The target is a ferredoxin from Oxalobacteraceae.

Target sequence: MQATQLRDRFNQVEQCIDNAAQMCEMSSDVPDRLRTCLTELEQESDHAIQAAEQGQAQEQIRQCVSKLEKIGDRAMQACSQSDYIDVQLQNAVRQARKAISSLKQQLH

Starting binder sequence: SPEAAAIIKKGKAFYEEAMDVLDQSENPLAEQYLNEVEKLFAEVQDLVSQGKLDEAEAVLEQMLQSYGEPFEVLKAEVEAANNN

The two are predicted to dock like this:
């Protein structure tokens, strides 16, 4: 994957994560588990972007993305376990997980 | 209320099943169908939050009738691909 394409993909992932976090802040009755997952996604996304900007080895980038994927999966589980979560928030979490999975597939 | 809970549970179950099928589907219409289901279920949630349970149920039934069969077609395509 070219460096320009990698930055574009991380920007997409970051935008999806930020959108989900914003929706979480505007929503009422959001499970604590989901709030924690979104905080972790924001932190790990920042870490992954810094690693990519510093030109770290592609294996280290794959490990960052794998960690993001695991957090995204936990976020989706938290959404499924809550009956009253706003569907728009649940979809924002799905879009973030989808962006992470797409990035992981492209780093093979 | 029990009526509100039943409406929400039914809509959420359909939305999540549609979402899971979409994530596995190569059909280009799958994302469009999920976007429309999301809009209808958001309306259901909004109507429930206003206590308008009859209207929420009508929108829920519209969602299930409009997208139940298209979703079953996509689901069958995904299941055939997984079995091959």
């Amino acid at each position: 994957m070219q460096a320009t394409q990698l930055r574009d993909r991380f920007n997409q992932v970051e935008q999806c994560i930020d959108n989900a976090a914003q929706m979480c802040e505007m929503s009422s009755d959001v499970p604590d588990r989901l709030r924690t997952c979104l905080t972790e996604l924001e932190q790990e996304s920042d870490h992954a972007i810094q690693a990519a900007e510093q030109g770290q080895a592609q294996e280290q980038i794959r490990q960052c993305v794998s960690k993001l994927e695991k957090i995204g999966d936990r976020a989706m589980q938290a959404c499924s376990q809550s009956d009253y979560i706003d569907v728009q928030l649940q979809n924002a979490v799905r879009q973030a997980r989808k962006a992470i999975s797409s990035l992981k597939q492209q780093l093979h | 209320s029990p009526e509100a809970a039943a409406i929400i549970k039914k809509g959420k179950a359909f939305y999540e099943e549609a979402m899971d099928v979409l994530d596995q589907s190569e059909n280009p219409l799958a994302e469009q169908y999920l976007n429309e289901v999301e809009k209808l279920f958001a309306e259901v949630q909004d109507l429930v939050s206003q206590g308008k349970l009859d209207e929420a149920e009508a929108v829920l039934e519209q969602m299930l009738q409009s997208y139940g069969e298209p979703f079953e077609v996509l689901k069958a395509e995904v299941e055939a691909a997984n079995n091959n």

Every structure and change in binding described here is computed by a model rather than measured.

## K to N at position 12

In the starting design, our first reference, K12 on helix 1 hydrogen-bonds to target Q90 and the backbone of C79 and S82, and rests against S80 and D83. True or false: is K to N at position 12 predicted to outperform the reference?

False, it is predicted to fall far short, and the mutant cannot be placed reliably on the target. Asparagine probably lacks the reach and charge that let lysine engage several oxygen atoms at once.

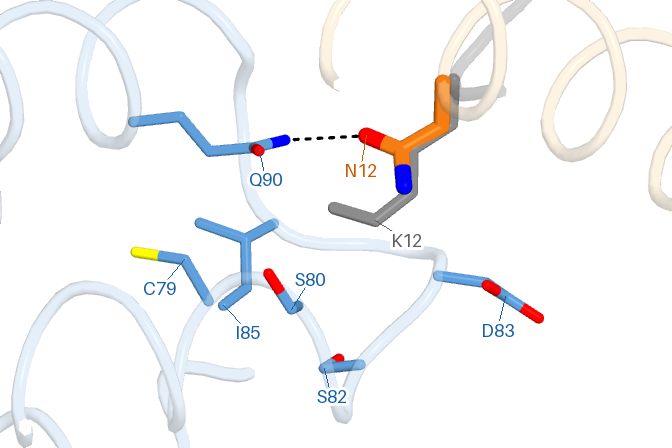
K to N at position 12, with the old side chain in gray, the new one in orange and target C79, S80, S82, D83, I85 and Q90 in blue. Only one of the repeated predictions is pictured each time, with dashes for its possible hydrogen bonds; the text goes by what most predictions agree on, which may be fewer bonds.

## S to K at position 49

Binder S49, on helix 2, has no consistent contact with the target. Does S to K at position 49 make the binder stick better?

Yes, predicted binding improves. K49 forms a salt bridge with D86 in a target loop, and this added charge pair likely explains the gain. Elsewhere, binder I8 picks up target D83, while binder M19 loses target M76. This mutant becomes the reference.

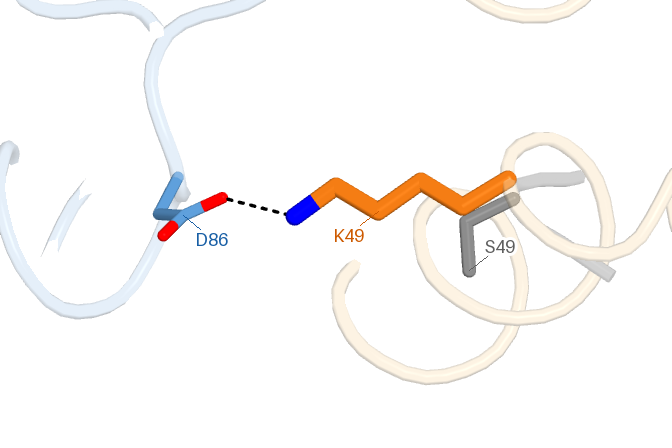
S to K at position 49, shown with target D86.

## E to S at position 16

Binder E16, on helix 1, lies against target S80 and hydrogen-bonds to both S80 and Q90. Does E to S at position 16 compromise recognition of the target?

Yes, modelled recognition is severely compromised, and no dependable complex emerges. Serine can form hydrogen bonds, but is probably too short to span the same partners.

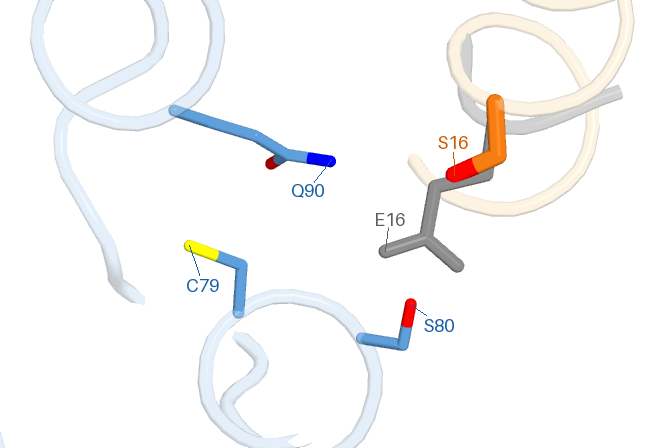
E to S at position 16, with target C79, S80 and Q90.

## K to S at position 12

Binder K12 ties the backbone of target C79 and S82 to helix 1 and also bonds to Q90. Does K to S at position 12 undermine what the reference already does well?

Yes, it badly undermines predicted binding, leaving the binder's placement uncertain. As with asparagine, a short polar group seems unable to stand in for lysine's long, charged side chain.

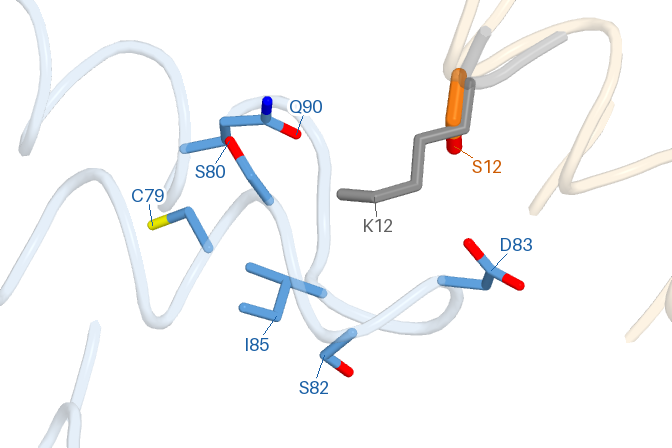
K to S at position 12, with target C79, S80, S82, D83, I85 and Q90.

## I to K at position 8

Binder I8, on helix 1, sits against target loop residues D83 and Y84. True or false: would I to K at position 8 outperform the reference?

False, it is expected to underperform. K8 only grazes target Y84. Binder K12 gains a hydrogen bond to the target's S80 backbone, but loses its D83 contact and its bond to Q90. Hydrophobic isoleucine probably suits the tyrosine ring better than lysine does.

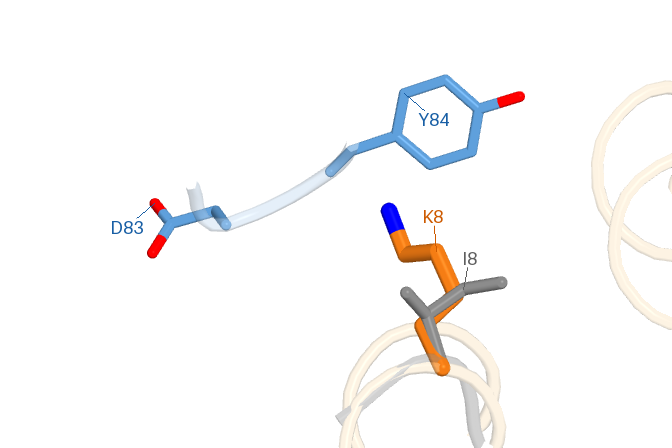
I to K at position 8, with target D83 and Y84.

## F to M at position 41

Binder F41, on helix 2, makes a hydrophobic contact with target V87. Does F to M at position 41 help the binder hold on?

No, computed binding gets worse. M41 still meets V87, but binder K12 loses its contact with target S80 and its bond to Q90, and binder Y15 also parts from Q90. The rigid ring may steady the wider interface in a way flexible methionine cannot.

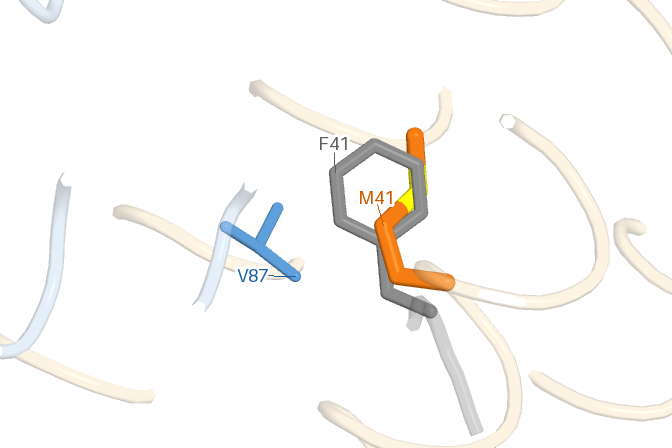
F to M at position 41, with target V87.

## E to I at position 16

Binder E16 makes hydrogen bonds with target S80 and Q90. Does E to I at position 16 compromise recognition?

Yes, predicted recognition suffers greatly, and the model finds no convincing bound arrangement. Isoleucine's side chain cannot hydrogen-bond, which probably leaves these polar target residues short of a partner.

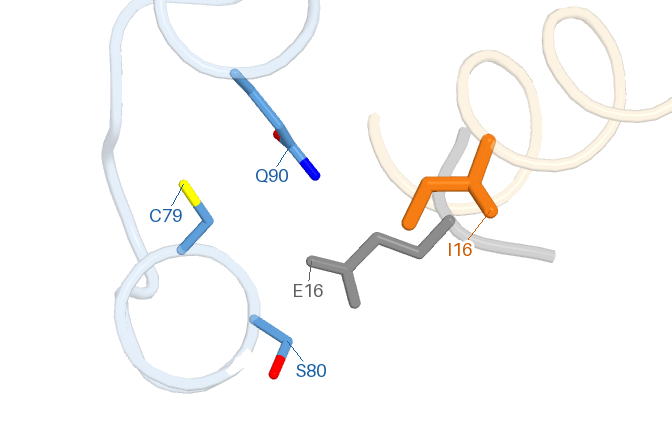
E to I at position 16, with target C79, S80 and Q90.

## E to L at position 16

Besides bonding to target S80 and Q90, binder E16 fits closely against S80. Does E to L at position 16 undermine the reference's hold?

Yes, the modelled hold is much weaker, with no trustworthy placement. Leucine is close to glutamate in size, suggesting that bulk alone cannot replace the carboxylate's hydrogen bonds.

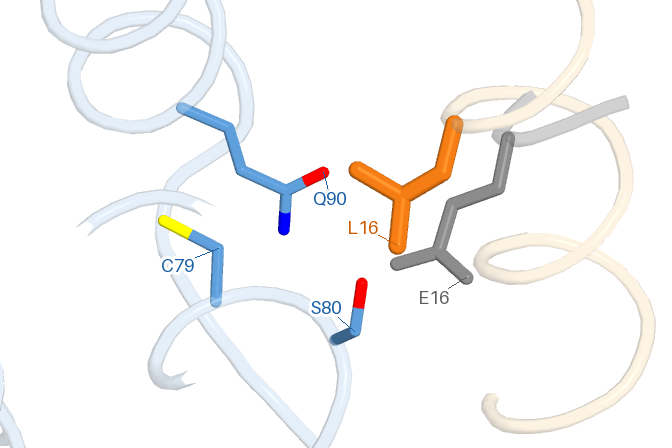
E to L at position 16, with target C79, S80 and Q90.

## D to V at position 23

Binder D23, on helix 1, forms a salt bridge with R94 on a target helix. True or false: would D to V at position 23 beat the reference?

False, it is predicted to do far worse, and how the mutant would dock is unclear. Valine removes the negative charge and is probably too short to offer the arginine much packing in return.

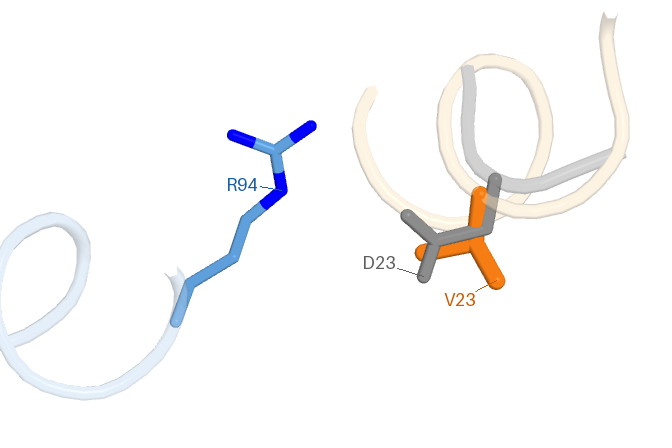
D to V at position 23, with target R94 and the mutant laid onto the reference's pose.

## Q to F at position 45

Binder Q45, on helix 2, hydrogen-bonds to the backbone of target I85 and V87 and nestles against D86 and V87. Does Q to F at position 45 make the binder stick better?

No, predicted binding is much worse, and the complex cannot be modelled with confidence. An aromatic ring cannot reproduce the amide's backbone bonds, and it may also crowd the target loop.

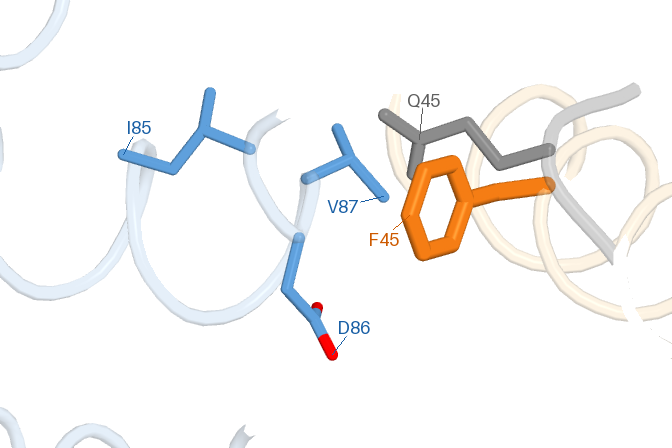
Q to F at position 45, with target I85, D86 and V87.

## K to M at position 12

Binder K12 runs alongside target S80 and D83 while bonding to C79, S82 and Q90. Does K to M at position 12 compromise recognition?

Yes, computed recognition drops sharply, and no reliable binding geometry remains. Methionine keeps much of lysine's length but lacks its amino group. Together with the asparagine and serine mutants, this suggests the site needs both reach and a charged hydrogen-bond donor.

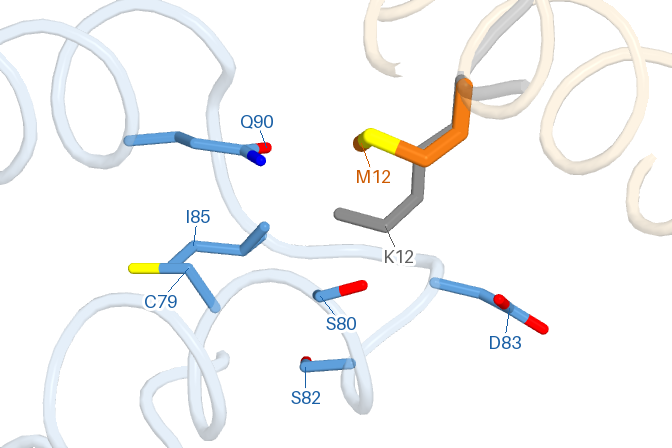
K to M at position 12, laid onto the reference's pose, with target C79, S80, S82, D83, I85 and Q90.

## M to A at position 19

Binder M19, on helix 1, leans on target R94. Does M to A at position 19 undermine what the reference does well?

No, it is predicted to build on it. A19 still touches R94, so the contacts do not explain the gain, though a smaller side chain may leave the arginine more room. This mutant, carrying A19 and K49, becomes the reference.

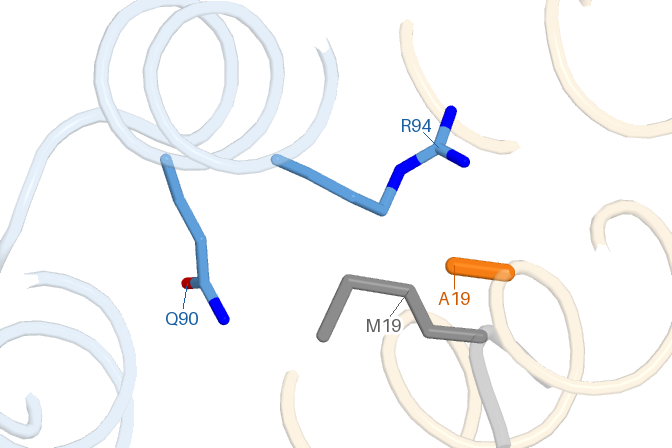
M to A at position 19, with target Q90 and R94.

## Q to M at position 45

Binder Q45 still bonds to the backbone of target I85 and V87 and contacts D86. True or false: would Q to M at position 45 outperform the new reference?

False, it is expected to trail far behind, with no credible fit to the target. Methionine is about glutamine's size, so lost hydrogen bonds account for both this and the phenylalanine result better than crowding does.

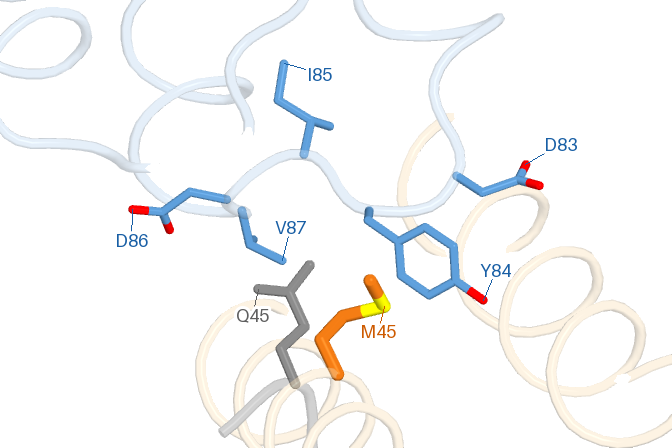
Q to M at position 45, with target D83, Y84, I85, D86 and V87.

## D to L at position 23

In this reference, binder D23 makes salt bridges with target R94 and K98. Does D to L at position 23 tighten the binder's grip?

No, modelled binding weakens. L23 lies against R94 without the salt bridges. Binder E16 gains contact with target S80, while binder Y15 loses its hydrogen bond to target N91. As with valine, a hydrophobic group seems a poorer match than an acid for this basic patch.

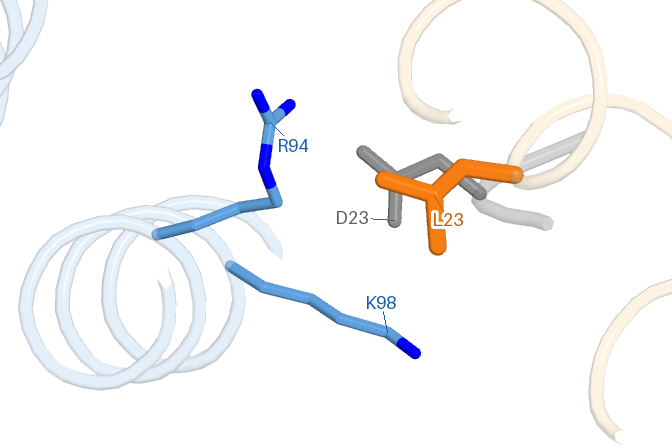
D to L at position 23, with target R94 and K98.

## E to T at position 16

In the current reference, binder E16 hydrogen-bonds only to target Q90. Does E to T at position 16 compromise recognition?

Yes, predicted recognition is compromised. T16 keeps the Q90 bond and binder K12 gains packing against target S82, so the contacts leave the decline unexplained. The retained bond may be why threonine costs less than serine, isoleucine or leucine, although those were made in an earlier reference.

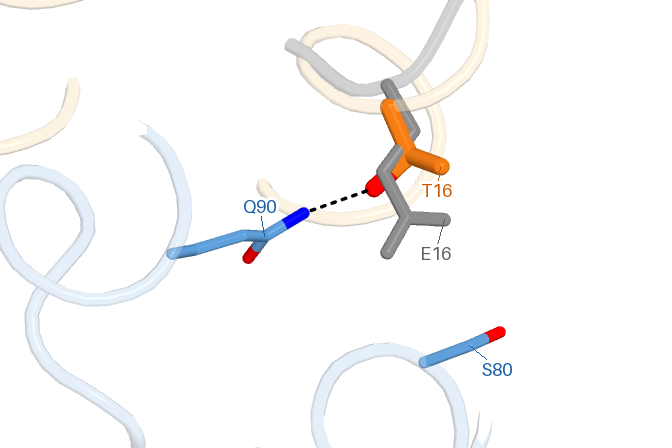
E to T at position 16, with target S80 and Q90.

## L to A at position 22

Binder L22, on helix 1, only brushes target R94. Does L to A at position 22 undermine the reference's strengths?

No, it is predicted to add to them. A22 likewise just skims R94, but binder E31 gains a salt bridge with target R94 and a hydrogen bond to Q95. Binder E16 settles against target S80, while binder A19 loses touch with R94. Removing bulk may let nearby polar side chains find better positions. The replacement is kept.

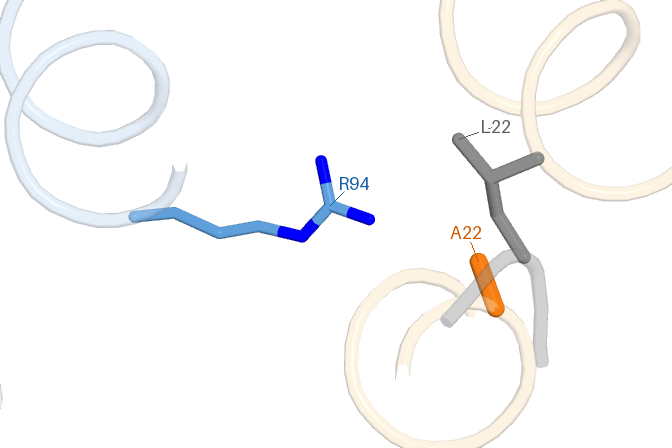
L to A at position 22, with target R94.

## What the predictions favor

The best design overall combines S to K at position 49, M to A at position 19 and L to A at position 22. It has a confidently modelled interface and is predicted to bind far better than the start.

Final binder sequence: SPEAAAIIKKGKAFYEEAADVADQSENPLAEQYLNEVEKLFAEVQDLVKQGKLDEAEAVLEQMLQSYGEPFEVLKAEVEAANNN

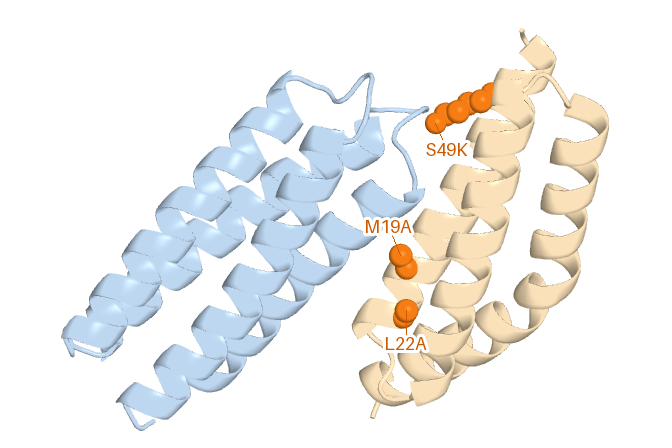
The whole final complex, with the target in pale blue, the binder in pale orange and side chains that differ from the start as orange spheres.

The predictions favor long polar side chains at the heart of the interface. Binder K12 and Q45 hold the target's backbone in and around its loop, and binder E16 bonds to target S80 and Q90. They also favor complementary charges, with binder D23 and E31 facing the target's R94 and K98 patch and binder K49 facing target D86.

For hydrophobic contacts, the model prefers a branched I8 against target Y84 and an aromatic F41 against target V87. Binder Y15, L34 and E38 also line the interface, though no mutant tests them. Small side chains are favored at binder positions 19 and 22, near target R94.

The replacements to avoid, on these predictions, are shorter or nonpolar residues at binder positions 12 and 16, hydrophobic ones at 23 and 45, lysine at 8 and methionine at 41.